The binder, an antibody Fv, covered one face of a heavy-metal-associated domain-containing protein from Anaerotruncus. That surface centred on a helix rich in charged side chains, flanked by the loop leading into it and by neighbouring strands. All structures and binding outcomes here are computational predictions, and none comes from an assay.

Target: MSRESAYFIVRNLDGKHDLKELKQKLDTLRGVSSVSVNTQNHLVSVDYDSSGVTYDRIEHRLNRLGYEIAADASNIQTQ

Starting design: VH: QVQLQQSGAELMKPGASVKISCKATGYTFTNSYIAWVKQRPGHGLEWIGEIKIVSGKTNYNEKFKGKATFTADTSSNTAYMQLSSLTSEDSAVYYCARRGVLPSRLDYWGQGTTLTVSS VL: DIQMTQTTSSLSASLGDRVTISCRASQDIEEVLNWYQQKPDGTVKLLIYYASKLQSGVPSRFSGSGSGTDYSLTISNLEQEDIATYFCQQRALPPFTFGGGTKLEIK

Co-folded model of the target and the binder:
């Protein structure tokens, strides 16, 4: 099992609709295990099995859904 | 200007080990991955694997597990690939490439390092 | 493993031509595909990422298209500097496999 997490700062993330849509659309990727959205911090967090789905595929899916990714937050310390 | 400078050509005997270096300049080394790619004449390109520089976390092609080992030295902005138990099948040109994070792609490649393994 | 097939291993064309290089995946890769150029001296450059996005600094005569399992690289108005071997790579599922390459020569 190759568990990974991706953390994206997304500029056009606002509201409850985006949370539901992101969970629906990212959960269709085999290997994604959880999706969380923090609209105040503009943060999308994706936990995934890297043997079943890749960072590239998740990034591309967000782009195809029209989200504007401003930064990768993976270097932010998470206690 | 992003640049990846690889170490020079190597001539090795079977059973030995070799360490190929890839020095990065022109960008923040820790904000990326380094990928390693093998090219044998007539066999195209093979992805060996990648290392996430900030964490040292590696992802190897199963075919190369036990053969290749990736490391990185953030103080010298240099990534390394060690190839162990060399055979003639390891004779190839080896490339390192930067994997940018956003967008994720292999956008800059080193010049290649030729490895010749002969008895 | 996802197999990437470039059925044309060698291609000859004239200056000014429009050429199309094909790449087929053994399963759906959802446009997670890159195109690379390898010059005769071994220099490798990224041309296209995510199937259709042009890398910065690459001439606009290069374009990419495709979806699902079928992808192509198009070079319009062929120039002498385009003599090279062209490789596709999928990054949808590890290991990130390459096509066998298409060598482009100019008549």
């Amino acid at each position: 099992m190759s568990r990974e997490s991706a953390y994206f700062i997304v500029r056009n993330l606002d509201g409850k609709h985006d949370l539901k849509e992101l969970k629906q659309k990212l959960d269709t990727l085999r290997g994604v295990s959880s999706v969380s959205v923090n609209t105040q911090n503009h943060l999308v967090s994706v936990d995934y099995d890297s043997s079943g789905v890749t960072y590239d595929r998740i990034e591309h899916r967000l782009n195809r859904l029209g989200y504007e990714i401003a930064a990768d937050a993976s270097n932010i310390q998470t206690q | 200007q992003v640049q990846l400078q690889q170490s020079g050509a190597e001539l090795m005997k079977p059973g030995a080990s070799v360490k190929i270096s890839c020095k990065a300049t022109g960008y923040t080394f820790t904000n990326s991955y380094i990928a390693w790619v093998k090219q044998r004449p007539g066999h195209g390109l093979e992805w060996i694997g990648e290392i996430k520089i900030v964490s040292g976390k590696t992802n190897y092609n199963e075919k190369f597990k036990g053969k290749a080992t990736f490391t990185a030295d953030t103080s010298s902005n240099t990534a390394y690939m060690q190839l162990s138990s060399l055979t003639s099948e390891d004779s190839a040109v080896y490339y390192c490439a930067r994997r940018g994070v956003l967008p994720s792609r292999l956008d800059y490649w080193g010049q290649g390092t030729t490895l010749t393994v002969s008895s | 493993d996802i197999q990437m097939t470039q059925t044309t291993s060698s291609l000859s064309a004239s200056l000014g031509d429009r050429v199309t290089i094909s790449c087929r995946a053994s399963q759906d890769i959802e446009e997670v595909l890159n195109w690379y150029q390898q010059k005769p001296d071994g220099t490798v450059k990224l041309l296209i990422y995510y199937a259709s996005k042009l890398q910065s600094g690459v001439p606009s005569r290069f374009s990419g298209s495709g979806s699902g399992t079928d992808y192509s690289l198009t070079i319009s108005n062929l120039e002498q500097e385009d003599i090279a071997t062209y490789f596709c790579q999928q990054r949808a599922l590890p290991p990130f496999t390459f096509g066998g390459g298409t060598k482009l020569e100019i008549k």

Numbering is sequential along each chain. Binder residues carry VH or VL, and unprefixed residues belong to the target. Each candidate was built on the current lead and compared with it.

## Candidate 1: CDR-H3

VH L102V shortened a leucine that lay against F8, E59, I69, A71 and D72. The predicted effect on binding was strongly favorable, and this became the current lead. Valine gave up F8, kept I69, A71 and D72, and formed a backbone hydrogen bond to E59. The compact side chain probably let the loop settle more comfortably against the target.

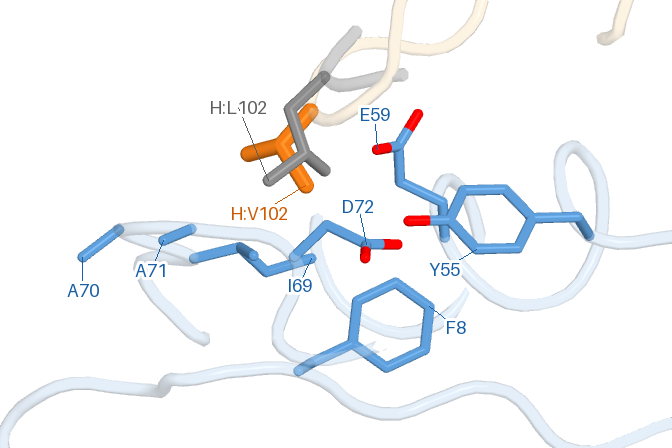
VH L102V near target F8, E59, I69, A71 and D72, with the old side chain gray, the new one orange and target residues blue. The close-ups each come from a single predicted structure, whose polar contacts are dashed; the text goes by what most predictions agree on, which may be fewer bonds.

## Candidate 2: CDR-H3

VH S104F replaced a serine that touched Y55, hydrogen-bonded to D56 and made a backbone hydrogen bond to E59. Following this mutation, the target was predicted to be bound far worse than by the current lead. Phenylalanine contacted Y55 and D56 and kept the E59 bond, but could not hydrogen-bond to D56. Also lost were VH V101 against Y55 and the hydrogen bonds from VH V102 to E59 and VH K57 to R3, suggesting that the ring displaced its surroundings.

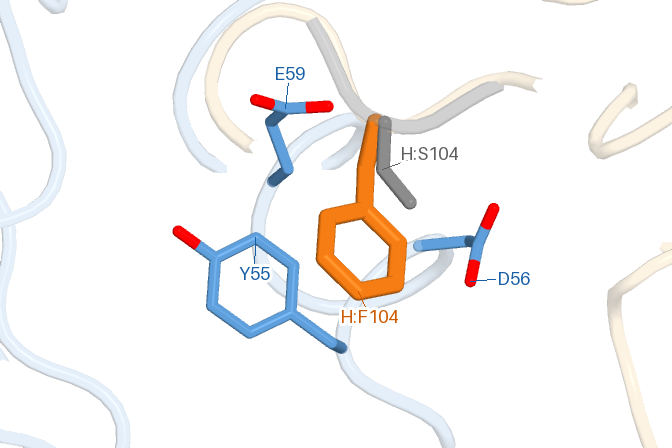
VH S104F with target Y55, D56 and E59.

## Candidate 3: CDR-H3 and CDR-L1

VH S104A/VL E30D removed the hydroxyl from that same serine and shortened a glutamate salt-bridged to R57 and R61. From what the model said, the pair likely had little effect on binding, and it was not kept. Alanine lost the D56 hydrogen bond but retained the backbone bond to E59, while aspartate kept both salt bridges and added R64. Small size appeared to matter more than the hydroxyl at VH 104, although the extra bridge could have masked a loss.

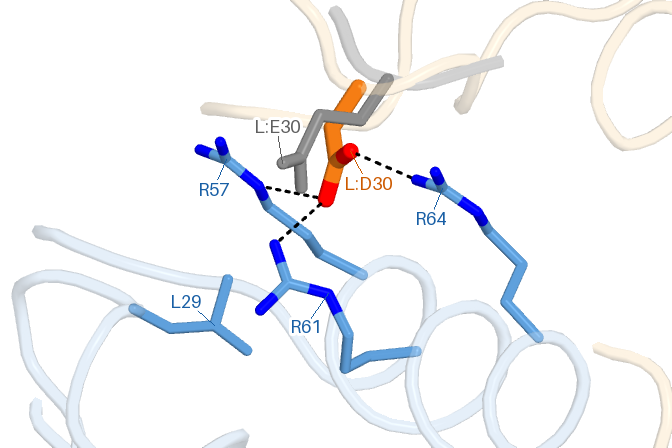
VL E30D with target R57, R61 and R64.

## Candidate 4: CDR-H3 and CDR-L3

VH P103Y/VL L93T changed a proline that grazed E59 and a leucine resting on G52. With these mutations, the binder was expected to hold the target much less tightly, and they were dropped. The complex could not be modelled reliably, leaving no new contacts to interpret. Losing proline may have loosened CDR-H3, or threonine may have covered G52 poorly, but neither mutation was tested alone.

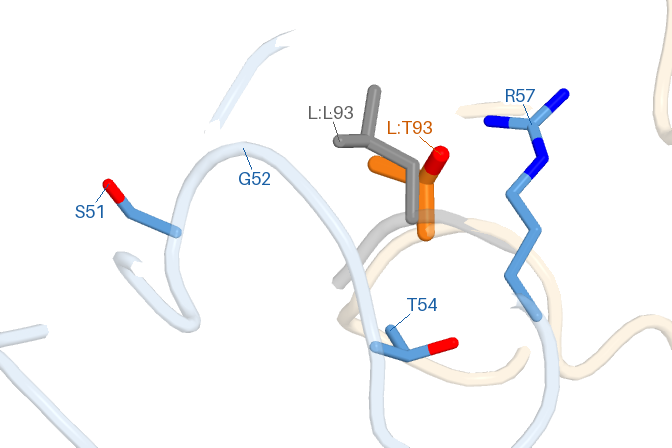
VL L93T with target S51, G52, T54 and R57.

## Candidate 5: CDR-L2

VL K53N replaced a lysine that had no consistent contact with the target. Predicted binding was tentatively unchanged, and the current lead stood. Asparagine did not engage the target either, so the position probably lay too far away for its charge to count.

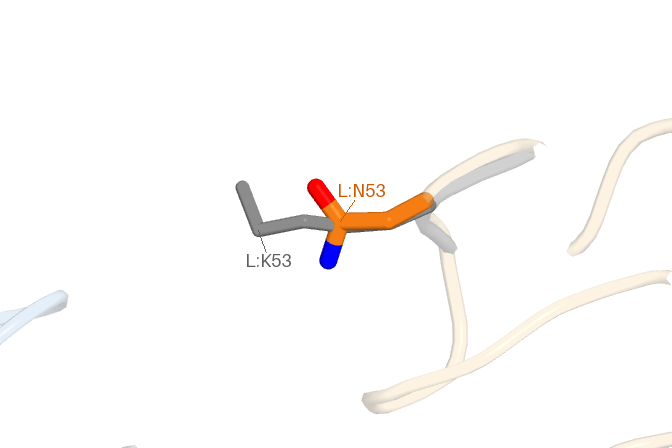
VL K53N, with no target residue close enough to be drawn.

## Candidate 6: CDR-L1 and CDR-L3

VL I29V/P94L altered an isoleucine with no stable target contact and a proline lying against T54. The pair seemed to enhance predicted affinity, and both mutations entered the current lead. VL V29 remained off the interface, VL L94 reached S50, and VL A92 gained a backbone hydrogen bond to T54. Removing proline may have let CDR-L3 fit the target loop better, but an indirect contribution from VL V29 could not be excluded.

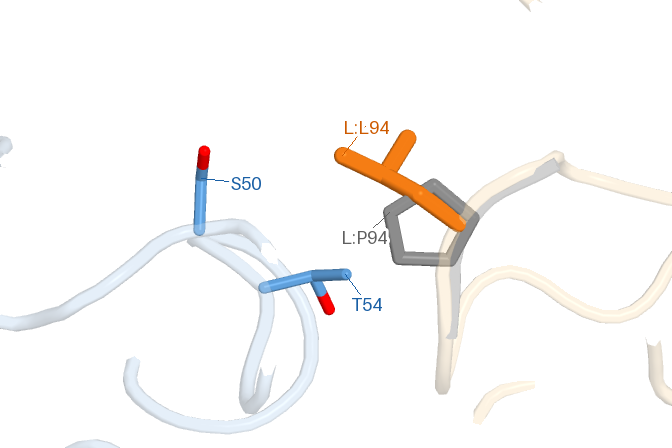
VL P94L with target S50 and T54.

## Candidate 7: CDR-H2

VH V54I enlarged a valine in contact with N75. Its computed effect on binding was neutral, so valine stayed. Isoleucine only brushed N75, and VH N31 lost its hydrogen bond to that residue. These contacts at the edge of the site apparently contributed little.

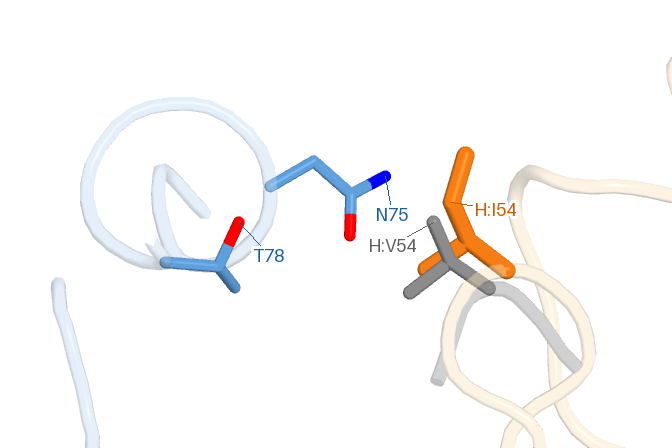
VH V54I with target N75 and T78.

## Candidate 8: CDR-H3 and CDR-L3

VH V102Y/VL R91H replaced the valine that met E59, I69, A71 and D72, along with an arginine that salt-bridged D56 and made a backbone hydrogen bond to T54. The target was predicted to be bound much more weakly than by the current lead, and neither mutation was kept.

Tyrosine touched E59 and I69 but lost A71, D72 and the backbone bond. Histidine kept the T54 bond and exchanged the salt bridge for a hydrogen bond. VL Y50 also lost packing against D56, and new bonds from VH R99 to D56 and VH V101 to Y55 did not compensate. Excess bulk at VH 102 would fit the earlier preference for valine over leucine, but the lost charge at VL 91 was equally plausible.

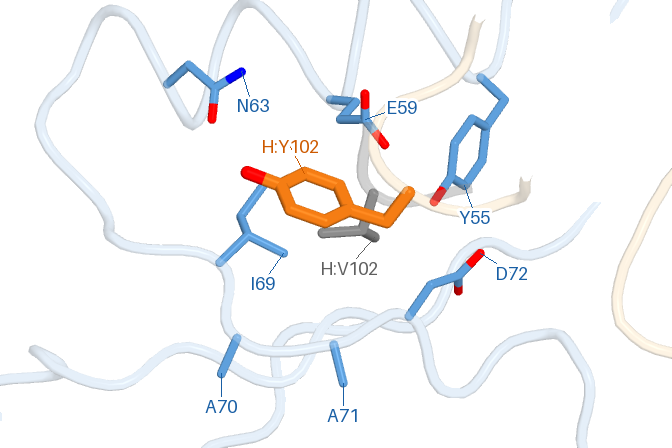
VH V102Y with target E59, I69, A71 and D72.

## Candidate 9: CDR-H3

VH R99Y replaced an arginine in marginal contact with Y55. According to the model, it likely left binding about the same, and it was not adopted. Tyrosine lay against D56 and hydrogen-bonded to it, while VH S104 moved its own hydrogen bond from D56 to E59 and left Y55. The bond from VH N31 to N75 also disappeared. D56 seemed to have traded one partner for another with no net gain.

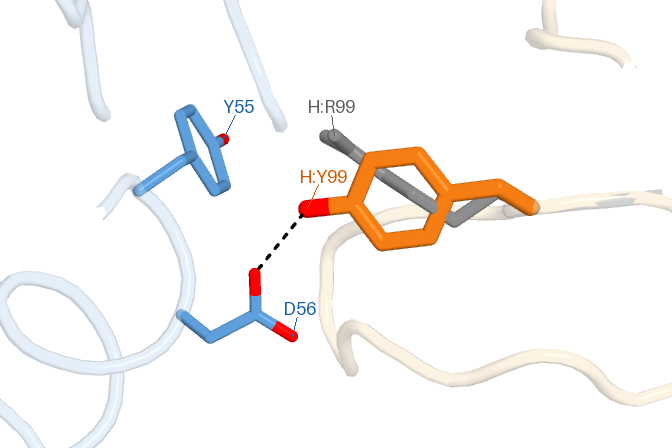
VH R99Y with target Y55 and D56.

## Candidate 10: CDR-L3

VL F96Y added a hydroxyl to a ring lying against T54. The resulting binder was expected to bind about as tightly as the current lead, which was retained. The ring kept its contact and the hydroxyl found no target partner, probably explaining the lack of benefit. VH N31 again lost its bond to N75 without evident cost.

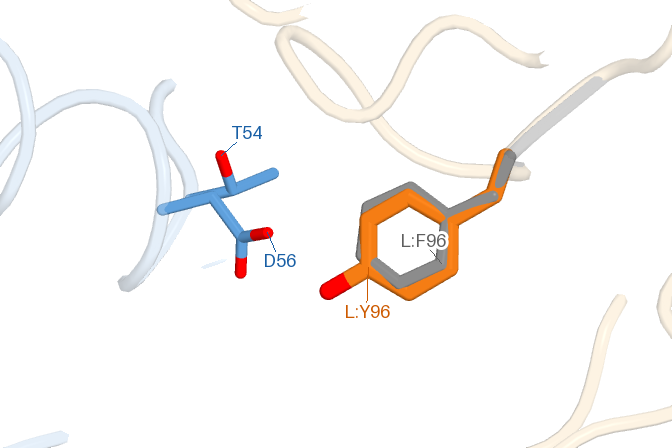
VL F96Y with target T54 and D56.

## Candidate 11: CDR-H3 and CDR-L1

VH V101I/VL E30D enlarged a valine touching Y55 and D72 and again shortened the glutamate paired with R57 and R61. Modelled binding was, tentatively, no different, and the pair was set aside. Isoleucine kept only D72, and VH V102 lost its backbone bond to E59. Aspartate again added R64 to its salt bridges, and VL E31 gained a hydrogen bond to H60. These changes may have cancelled out, or each may have been minor.

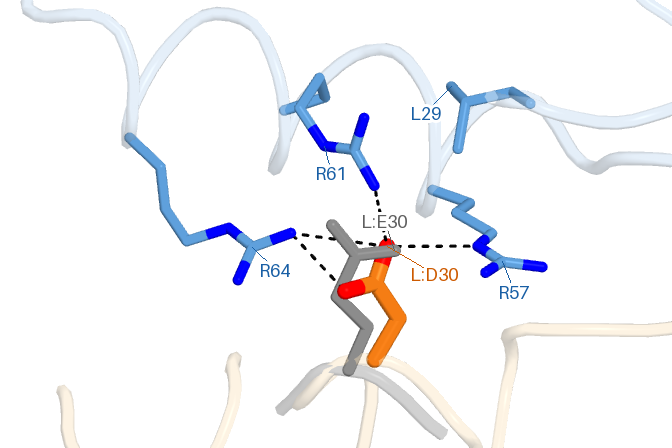
VL E30D with target R57, R61 and R64.

## Candidate 12: CDR-L1

VL V32R put a long, charged side chain in place of a valine nestled against D56, R57 and H60. It appeared to diminish predicted affinity sharply and was discarded. No dependable arrangement of the complex emerged. Arginine probably had too little room against the helix, and repulsion from R57 may have outweighed any attraction to D56.

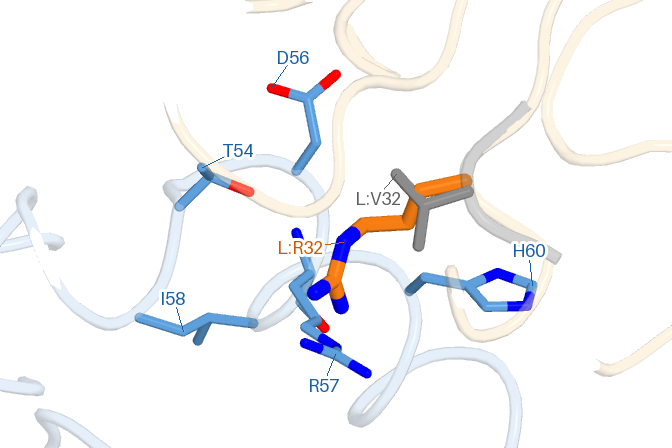
VL V32R laid onto the earlier design's pose, with target D56, R57 and H60.

## Candidate 13: CDR-L3

VL A92S added a hydroxyl to an alanine that touched R57 and made a backbone hydrogen bond to T54. The predicted effect was neutral, and alanine stayed. Serine reproduced both contacts, as might be expected when the bond depends on the backbone and both side chains are small.

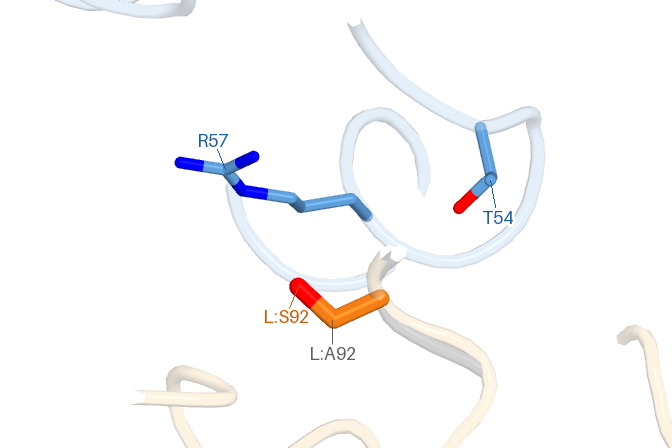
VL A92S with target T54 and R57.

## Candidate 14: CDR-L1

VL E31S removed a glutamate that lay against H60 and salt-bridged R64. The target was predicted to be bound about as well as by the current lead, which stood. Serine lost the bridge and only skimmed H60. The ion pair may have been exposed to water, where such pairs often add little.

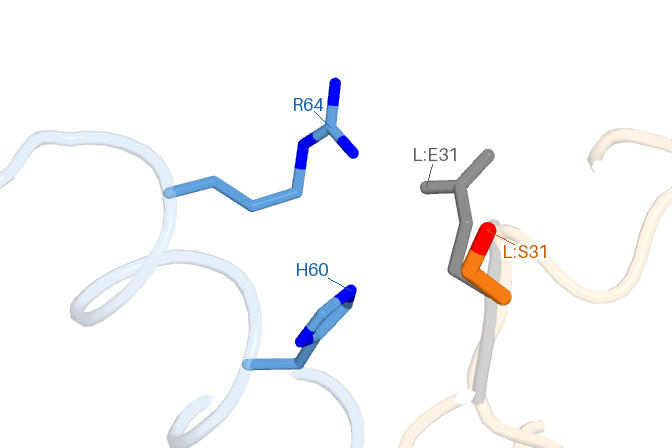
VL E31S with target H60 and R64.

## Candidate 15: CDR-H2

VH K52R replaced a lysine hydrogen-bonded to S74. The model indicated little likely effect on binding, so lysine was kept. Arginine made only glancing contact with D72, S74 and N75. VH V101 gained a backbone bond to Y55 while VH V102 lost its own to E59. The S74 bond appeared dispensable, although that exchange complicated the reading.

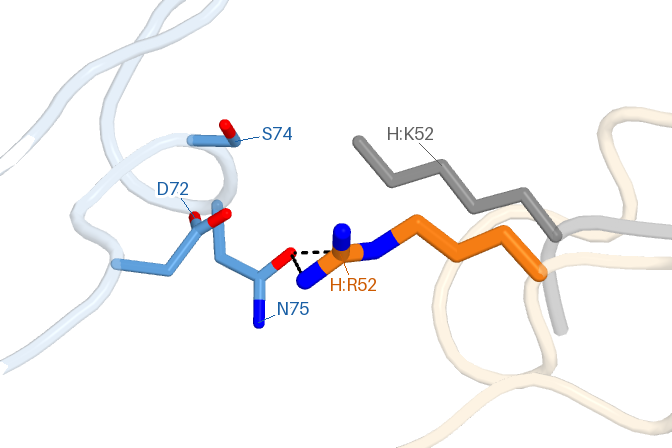
VH K52R with target D72, S74 and N75.

## Candidate 16: CDR-H2 and CDR-H3

VH K52R/V101I combined mutations at the lysine bonded to S74 and the valine touching Y55 and D72. This binder was expected to hold the target about as tightly as the current lead and did not replace it. Arginine hydrogen-bonded to N75, isoleucine kept only D72, and VH V102 again lost its bond to E59. That repeated loss without penalty suggested that the bond alone did not explain the advantage of VH V102.

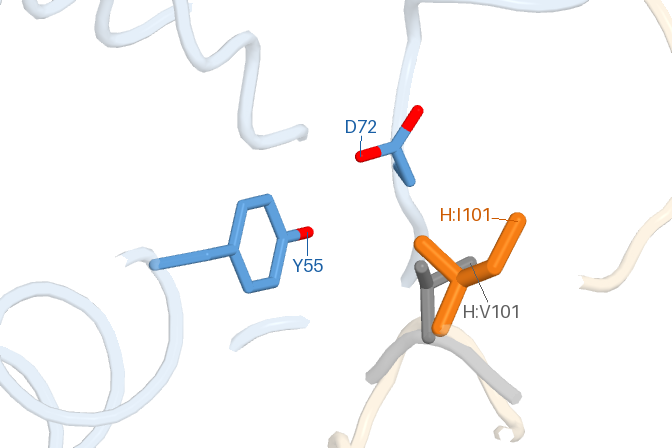
VH V101I with target Y55 and D72.

## The resulting design

The best design was candidate 6, carrying VH L102V and VL I29V/P94L. It was predicted to bind far better than the starting design, and its interface was modelled with confidence.

Final design: VH: QVQLQQSGAELMKPGASVKISCKATGYTFTNSYIAWVKQRPGHGLEWIGEIKIVSGKTNYNEKFKGKATFTADTSSNTAYMQLSSLTSEDSAVYYCARRGVVPSRLDYWGQGTTLTVSS VL: DIQMTQTTSSLSASLGDRVTISCRASQDVEEVLNWYQQKPDGTVKLLIYYASKLQSGVPSRFSGSGSGTDYSLTISNLEQEDIATYFCQQRALLPFTFGGGTKLEIK

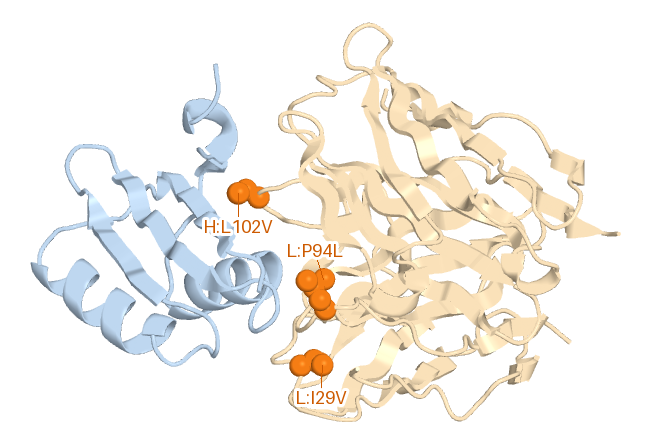
The final complex, with the target pale blue, the binder pale orange and side chains that differ from the start as orange spheres.

## What the target wants

The predictions favored compact side chains against the central helix and the adjoining strand. The clearest case was valine at VH 102, over I69, A71 and D72. A small residue suited VH 104 beside Y55 and D56, as did valine at VL 32 against D56, R57 and H60. Phenylalanine at VH 104 and arginine at VL 32 were strongly disfavored. VH V102Y/VL R91H and VH P103Y/VL L93T were too, though only as pairs.

In the favored design, VL R91 supplied a positive charge for D56, VL Y50 hydrogen-bonded to D56 and E59, and an acid at VL 30 met R57 and R61. VH K57 paired with E4, although it and VL Y50 were never varied. CDR-L3 held the target loop through backbone bonds from VL 91 and 92 to T54, leucines against G52 and S50, and an aromatic ring at VL 96. VL L94 was favored together with VL V29.

The substitutions tried at VH 52, 54, 99 and 101 and VL 30, 31, 53, 92 and 96 left predicted binding about level, even where contacts were added. Overall, the predictions favored a close, uncrowded fit around T54 to H60 over additional polar contacts at the rim.